Reading a loop-and-strand site on ependymin through successive nanobody replacements

The most distinctive residue of this site is an aspartate. It sits in an exposed loop of ependymin, a secreted glycoprotein best known from fish brain, and its neighbors in the chain are mostly hydrophobic. A binder that settles here has to satisfy a negative charge and a greasy surface side by side. The binder in this study is a nanobody, and both chains are numbered sequentially from the first residue shown.

Target, ependymin: MRALVLLACLSVGCLAQRPQKCTSPPLLTGSLSVSTASEKLTAFAKYSYDALGQRIRLRQFGSYNNKTFHLDLLLLYRQGVMYKINYRNQTCCKKPLDVAFHPLAIPQNASLLGQVVLGSSSGPGQGVLVNSWAGELQMRKGKAKYMSTVTEFGCVPVSTLFHTSRSGWVVTSFFNNVIGLLDPGQLIPPAFCKGAQLEAMDGEDPVNFYSLF
Starting nanobody: EVQLVESGGGLVQPGGSLRLSCAASGVTFPFNFSGWFRQAPGKGREFVATHFQEGDTERTNYADSVKGRFTISRDNAGNSVYLQMNSLRAEDTAVYYCLFKAHDGYGGAESYKYWGQGTQVTVSS

Predicted starting complex, target first:
């Protein structure tokens, strides 16, 4: 009788401590790196992320198809436009935005791979508890496999891996993440972007949040 | 194979109207972004109108030169897009191209983009 009650309590305790699927903080500032399986793209970016206003700023540089690039993007999802900003020439290209805003989040169909401590668990404040999630999403053509690692407390993104039959693996790592906007002015178009007309969406931009996620 | 077929172009007098249509075939999935672009002789291809819809998010954009005169629309299945062009002017003379795009995955990690072959619109008296 007592042994069965103890086993039941232990079983319930383990289930009650399971990590839950979560959504990232709505305001983030930080850096990220991205690479693709075929090495077509390797880039670093400084980003500002505002899920409340549905705005993203990416200031990035890297290599795409063996050519170096610098690209400064401001995505304004509520206005349905993005700006490609060039401070050197003080010019902007304004383009229609062709994706909806998707918050950084663990998908509801994800399965927990595990929970681990980054650093030390020997005392308070010496480690960070992270959860790794994996699953598949049904795409228009085939299925996409994903893995996403976030912090247990705060759901701050650490890494994502996304694999499709068309694109292969896309690996994103997040660094220097701070909850909040360090420079809210980054999410407003520069004054020299006033009067920019909407232009054709020709070509393929090498990196932005909607291309990586 | 995906094919886009524009129709509805032609010769029209200033102040007249035309309705362009673009139908996609050979597609196994709906598109969530579509638009019309035009290219006049000696100029680059320019944006005219776009429509985007995904879930509850819907966006329509027009070039300043066509606002109030042109209306973009699409069918419910997303396989056809239309451009109603009213109060046509000589400067609207161009080859008009349709564009269909679909994005897939988180933030559009997969993308599919198709251009039509173009239809001529000539506005002259």
């Amino acid at each position: 009788m007592r042994a069965l009650v103890l086993l039941a309590c232990l079983s319930v305790g383990c289930l009650a401590q399971r990590p839950q699927k979560c959504t990232s903080p709505p305001l983030l500032t930080g850096s990220l790196s991205v690479s693709t399986a075929s090495e077509k793209l390797t880039a670093f970016a400084k980003y500002s992320y505002d899920a409340l206003g549905q705005r993203i700023r990416l200031r990035q540089f890297g290599s795409y198809n063996n050519k170096t690039f610098h690209l400064d993007l401001l995505l304004l999802y509520r206005q349905g436009v993005m700006y490609k900003i060039n401070y050197r020439n003080q010019t902007c290209c304004k383009k229609p935005l062709d994706v909806a805003f998707h918050p950084l989040a663990i998908p509801q169909n994800a399965s927990l791979l595990g929970q681990v401590v980054l650093g030390s668990s020997s005392g308070p404040g010496q480690g960070v508890l992270v959860n790794s999630w994996a699953g598949e999403l049904q795409m228009r053509k085939g299925k996409a496999k994903y893995m996403s690692t976030v912090t247990e407390f705060g759901c701050v993104p650490v890494s994502t891996l996304f694999h499709t039959s068309r694109s292969g693996w896309v690996v994103t790592s997040f660094f220097n993440n701070v909850i909040g906007l360090l420079d809210p002015g980054q999410l407003i178009p520069p004054a020299f972007c006033k009067g920019a007309q909407l232009e054709a969406m020709d070509g393929e931009d090498p990196v932005n949040f909607y291309s990586l996620f | 194979e995906v094919q886009l077929v524009e129709s509805g172009g032609g010769l029209v007098q200033p102040g007249g109207s035309l309705r362009l249509s673009c139908a996609a075939s050979g597609v196994t999935f709906p598109f969530n972004f579509s638009g019309w672009f035009r290219q006049a002789p000696g100029k680059g291809r320019e944006f005219v109108a776009t429509h985007f819809q995904e879930g509850d998010t819907e966006r329509t954009n027009y070039a300043d030169s066509v606002k109030g005169r042109f209306t973009i629309s699409r069918d419910n299945a997303g396989n056809s897009v239309y451009l109603q062009m009213n109060s046509l002017r000589a400067e609207d003379t161009a080859v008009y191209y349709c564009l269909f795009k679909a994005h897939d995955g988180y933030g559009g990690a997969e993308s599919y983009k198709y251009w039509g072959q173009g239809t001529q619109v000539t506005v002259s008296s």

Every structure and every binding outcome described here comes from a structure prediction model; none has been measured.

The aspartate is D98 of the target. In the starting pose, the binder's F33 (CDR1) and F52 (CDR2) lie against it, and K101 (CDR3) forms a salt bridge with it. Around this center, the binder's F29 covers the target's R140 and K141, D104 pairs with R140, and E110 hydrogen-bonds to T164 and S167 on a neighboring strand. Each round below is compared with the reference, meaning the best-scoring design so far.

The first round tests G107->F/A109->G in CDR3. In the reference, G107 only grazes the target's V99 and S211, while A109 sits against F162. The double variant scores level with the reference, which stays in place. F107 now lies against T160 and F162 and gains a backbone hydrogen bond with S211, while G109 keeps only faint contact. One aromatic contact with F162 may simply stand in for another.

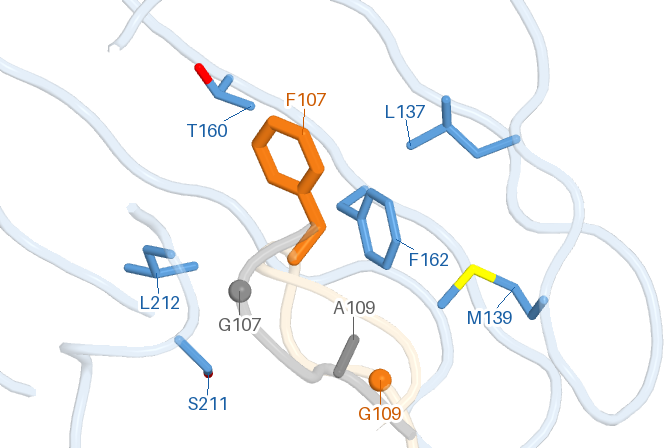
G107->F/A109->G, with the old binder laid onto the new pose: old side chains gray, new ones orange, and target residues L137, M139, T160, F162, S211 and L212 blue. Each close-up shows one of several predicted models, with close polar atoms joined by dashes; some don't hold up in repeat predictions, and the text doesn't count them.

The next round makes the replacement Y112->L, also in CDR3, where the tyrosine rests on the target's K141 and R166. The variant underperforms the reference in silico and is set aside. L112 still reaches K141 but no longer R166, and D104 loses its salt bridge with R140. Leucine is smaller than tyrosine and has no aromatic ring to lay against these cationic side chains, which probably costs contact.

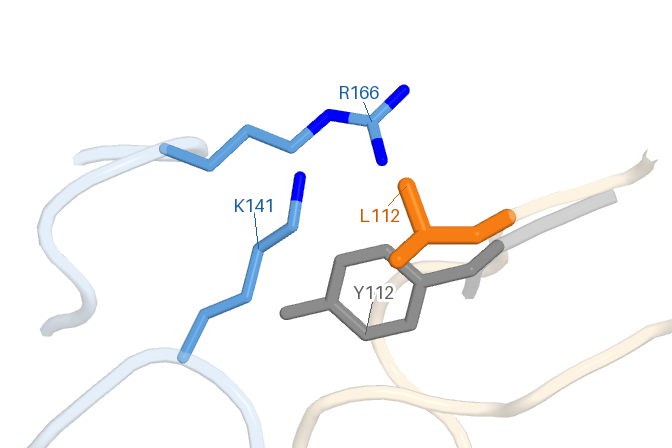
Y112->L, shown with target residues K141 and R166.

F52->L/Y106->R pairs a CDR2 position with a CDR3 position. F52 lies on the target's D98, V99 and A100; Y106 lies on P107 and L137. This design outperforms the reference in silico, so both replacements are carried forward. L52 keeps D98 and V99 but gives up A100, while R106 moves to H102. Elsewhere, the binder's L99 gains contact with M201, and D104 loses its salt bridge with R140. The smaller side chain at 52 may fit the loop more easily, but the two changes came together and neither can be credited alone.

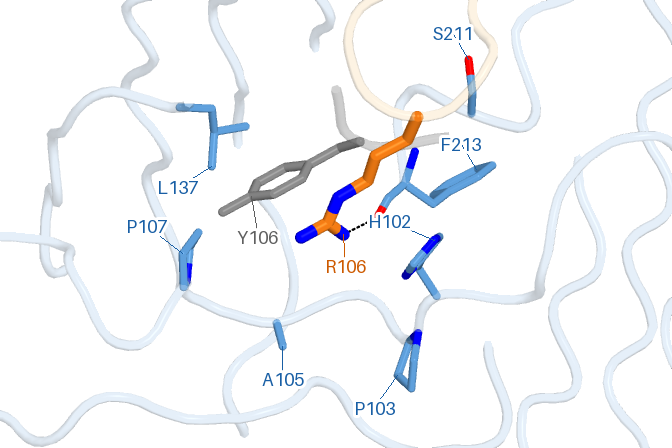
Y106->R, shown with target residues H102, P103, A105, P107, L137, S211 and F213.

L52->K/Y112->H follows. L52 now covers the target's D98 and V99, and Y112 rests on R140. The variant scores far below the reference, which is unchanged. The model does not settle on a reliable placement, so there are no new contacts to read. Lysine could in principle attract D98, yet it also puts a charge where a hydrophobic side chain had been, a plausible but unproven cause given the second change.

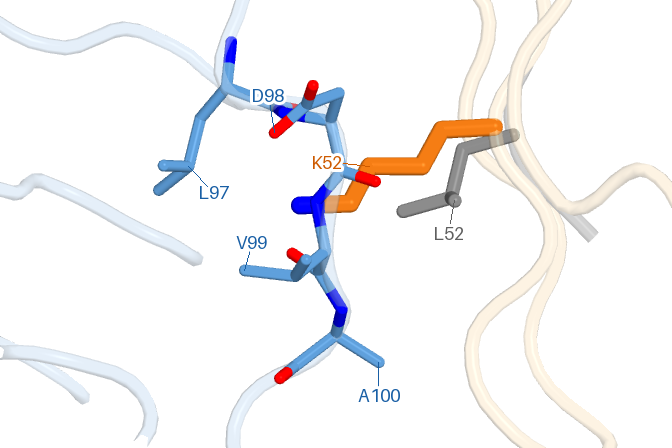
L52->K, with the variant laid onto the earlier design's pose, shown with target residues L97, D98, V99 and A100.

R106->Q/K113->L changes two basic residues of CDR3. R106 lies against the target's H102; the side chain of K113 hydrogen-bonds to the backbone of M201 and G203 and forms a salt bridge with D205. The pair scores below the reference and is not kept. Q106 still touches H102, but L113 only grazes M201. The loss of the charge pairing with D205 is the clearest change, though the round does not separate the two positions.

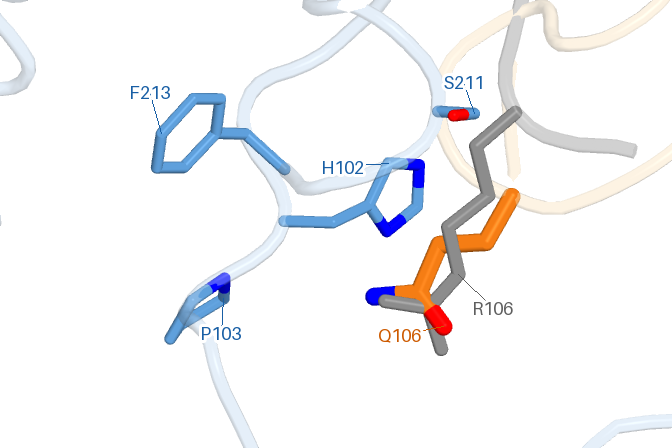
R106->Q, shown with target residues H102, P103, S211 and F213.

In F33->M/E110->Q, F33 starts out against the target's P96, D98 and M201, while E110 makes a dense set of side-chain hydrogen bonds along T164, S165, R166 and S167. The double variant underperforms in silico, and the reference stands. M33 loses P96, and Q110 retains only slight contact with R166 and S167. Glutamine lacks the negative charge of glutamate, which may matter beside R166, but the change at 33 could contribute as well.

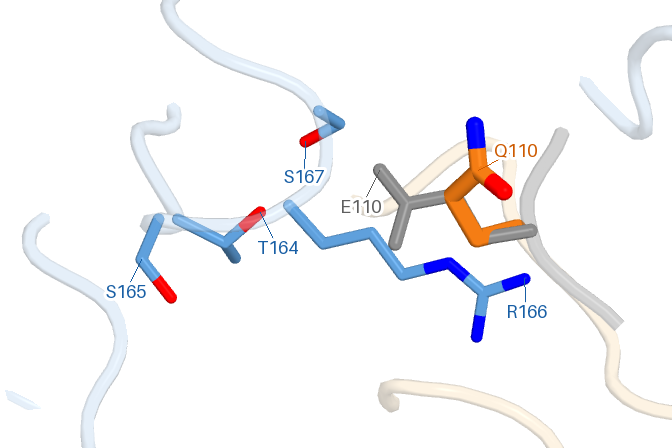
E110->Q, shown with target residues T164, S165, R166 and S167.

The single replacement L52->I returns to CDR2, where L52 lies on the target's D98 and V99. The variant scores far below the reference and is dropped. Again no dependable pose emerges, so the contacts cannot explain the drop. Leucine and isoleucine are equally large and equally hydrophobic; what differs is where the side chain branches, so shape is the likely issue.

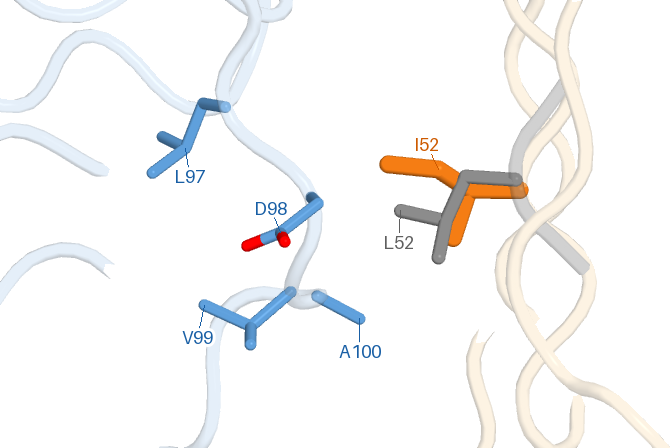
L52->I, shown with target residues L97, D98, V99 and A100.

F33->Y adds one hydroxyl group to the CDR1 phenylalanine that lies on the target's P96, D98 and M201. In the model's ranking it falls below the reference, which does not change. Y33 keeps D98 but loses P96 and M201, and nearby contacts thin out too: T50 leaves P96, and both F37 and L99 leave M201. The added polar group probably sits poorly among these hydrophobic neighbors.

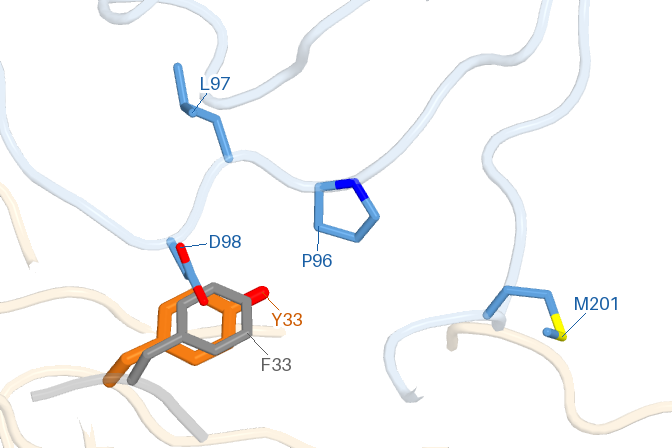
F33->Y, shown with target residues P96, L97, D98 and M201.

R106->S tests position 106 alone, where the arginine lies against the target's H102. The variant scores below the reference and goes no further. S106 is left with weak contacts to H102, F162, S211, L212 and F213, and the binder's H103 loses its hydrogen bond to D98. Serine is much shorter than arginine and uncharged, so lost reach is a reasonable explanation.

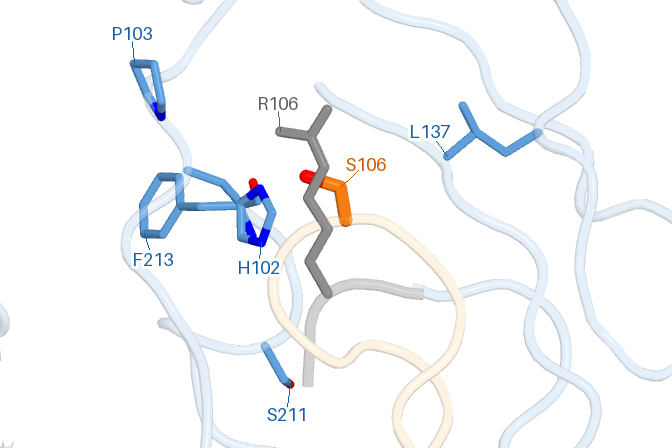
R106->S, shown with target residues H102, P103, L137, S211 and F213.

K101->Y replaces the CDR3 lysine whose charge engages both D98 and D205 of the target. The outcome is far below the reference, so the lysine stays. Y101 still lies against D98, but both salt bridges are gone, as are the H103 hydrogen bond to D98 and the K113 hydrogen bond to the backbone of M201. Tyrosine can offer contact but no positive charge, which likely leaves the two acids poorly answered.

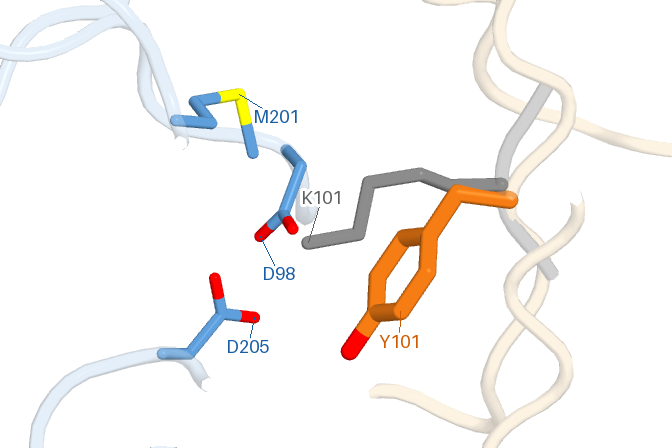
K101->Y, shown with target residues D98, M201 and D205.

F33->E/R106->T changes the phenylalanine on the target's P96, D98 and M201 together with the arginine on H102. The variant scores far below the reference and is discarded. The model gives no trustworthy placement, so no contacts can be compared. A glutamate at 33 would bring a negative charge toward D98, and repulsion is a sensible suspicion, but the threonine at 106 may share the blame.

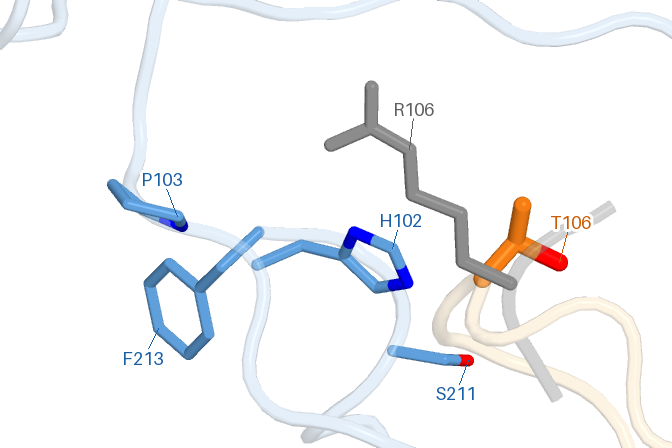
R106->T, with the variant laid onto the earlier design's pose, shown with target residues H102, P103, S211 and F213.

P30->R is a single replacement in CDR1, at a position with no steady contact to the target in the reference. The variant outperforms the reference in silico and becomes the new one, with R30 added to L52 and R106. The backbone of R30 hydrogen-bonds to the target's R140, as the backbone of P30 did in the starting pose. No contact is seen for the new side chain itself, so the interface does not really explain the gain.

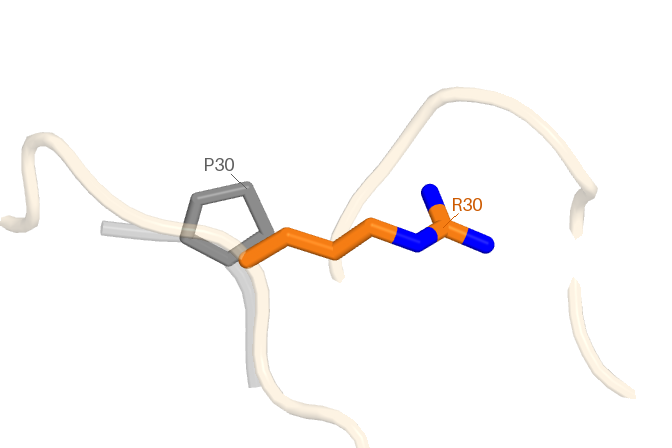
P30->R in CDR1, where no target residue is close enough to be drawn.

F29->Y changes the neighboring CDR1 aromatic, which covers the target's R140 and K141. It scores below the reference, and F29 remains. Y29 keeps R140 but not K141. Farther away, F33 loses P96, N61 loses L198, and the salt bridge between the binder's R45 and the target's D202 disappears. The ring is preserved, so the extra hydroxyl, by its size or polarity, is the probable source of trouble.

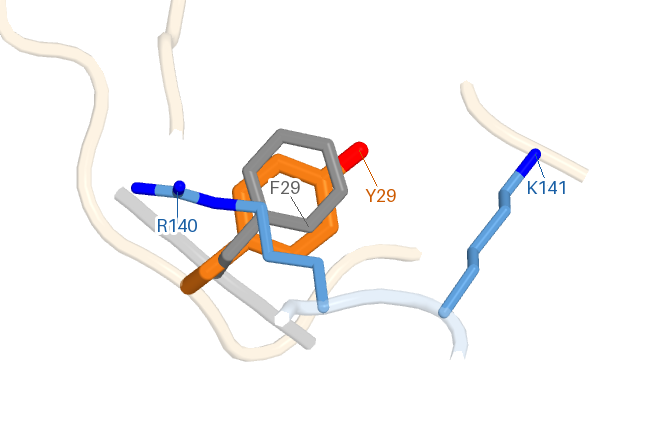
F29->Y, shown with target residues R140 and K141.

F29->D/N32->S alters CDR1 at two points: F29 on the target's R140 and K141, and N32, which has only slight contact with D98 and R140. This design scores far below the reference and is rejected. D29 still meets R140 but not K141, S32 has no steady contact, and the backbone hydrogen bond from R30 to R140 is lost. An acid might be expected to suit two basic residues, yet it is smaller than phenylalanine and covers less of them. The change at 32 clouds the reading.

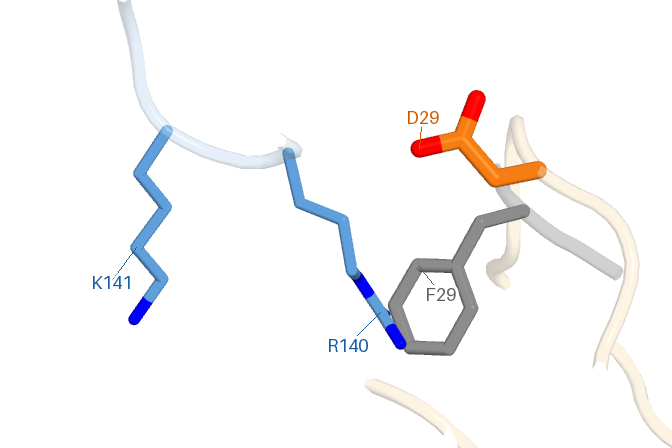
F29->D, shown with target residues R140 and K141.

G108->L places a larger side chain in CDR3, where the backbone of G108 hydrogen-bonds to the target's S211. The result is on a par with the reference, which is retained. L108 gives up that hydrogen bond for a light touch on N208, while the side chain of N61 gains one to the backbone of Q79. These small exchanges may roughly cancel.

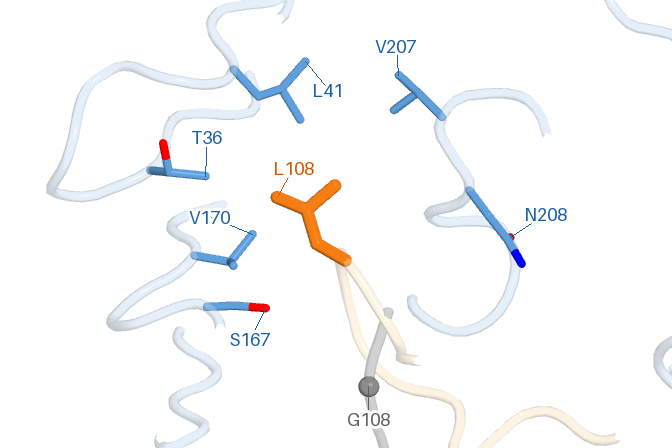
G108->L, with the old binder laid onto the new pose, shown with target residues T36, L41, S167, V170, V207 and N208.

L99->N/E110->G changes a leucine lying on the target's M201 and the glutamate that hydrogen-bonds along T164, S165 and R166. The variant underperforms the reference in silico and is not adopted. N99 has no steady contact and G110 only skims R166; the salt bridges from R45 to D202 and from K101 to D205 also vanish. Glycine has no side chain with which to replace the glutamate's hydrogen bonds, but the loss at 99 is mixed in.

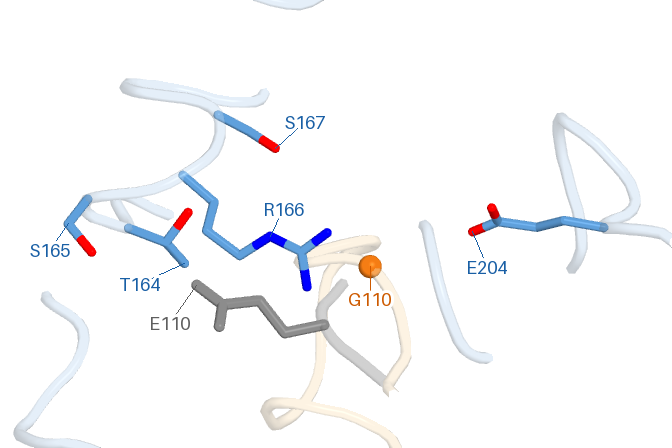
E110->G, shown with target residues T164, S165, R166, S167 and E204.

F33->M/D104->I combines the CDR1 phenylalanine on the target's P96, D98 and M201 with D104, which forms a salt bridge with R140 and hydrogen-bonds to its backbone. The pair scores far below the reference, which is left as it was. M33 keeps only D98, and I104 keeps M139 but loses R140. The R30 backbone hydrogen bond to R140 goes as well. Isoleucine cannot pair with a positive charge, a likely part of the loss, though the methionine may add to it.

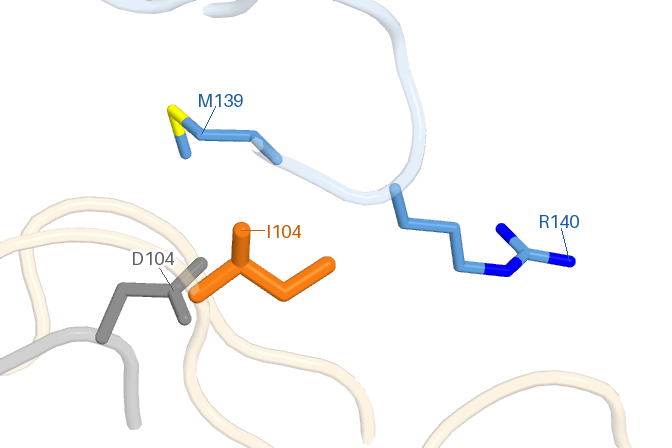
D104->I, shown with target residues M139 and R140.

The best design overall therefore carries P30->R, F52->L and Y106->R, and its predicted binding scores far above that of the starting nanobody.

Best design: EVQLVESGGGLVQPGGSLRLSCAASGVTFRFNFSGWFRQAPGKGREFVATHLQEGDTERTNYADSVKGRFTISRDNAGNSVYLQMNSLRAEDTAVYYCLFKAHDGRGGAESYKYWGQGTQVTVSS

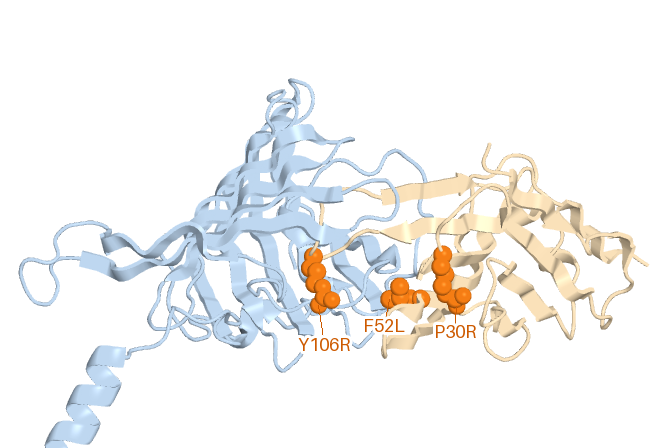
The whole final complex, with the target pale blue, the binder pale orange, and the side chains that differ from the start shown as orange spheres.

Taken together, the predictions favor a binder that answers the charges of this target while keeping its hydrophobic contacts close. The firmest electrostatic lesson is at 101: a lysine between the target's D98 and D205 is preferred, and an aromatic replacement costs a great deal. Lysine at 113, near D205, and aspartate at 104, facing R140, appear to serve the same principle, but each was tested only alongside another change.

Among the hydrophobic positions, 33 favors phenylalanine against P96, D98 and M201. Tyrosine alone is worse there, and methionine and glutamate appear only in losing pairs. Position 52 favors leucine near D98 and V99; isoleucine alone is strongly disfavored, and lysine fails in combination. Leucine's advantage over the original phenylalanine is less certain, because it arrived together with R106. Position 29 favors a plain phenylalanine over R140 and K141, and 112 favors tyrosine over leucine beside the basic residues.

At 106, near H102, a long, positively charged arginine is favored over serine, with glutamine and threonine also losing in pairs. At 110, glutamate appears to suit the T164 to S167 strand edge, and both replacements that weaken its hydrogen bonds score lower, though never in isolation. Arginine at 30 helps for reasons the contacts leave open. The glycines at 107 and 108 look more forgiving: larger side chains there are tolerated without gain, in the first case alongside a change at 109.

What the predictions advise against is removing a charge that faces an opposite one, putting polar or charged groups into the hydrophobic contacts at 33 and 52, and assuming that a side chain of similar size will fit equally well.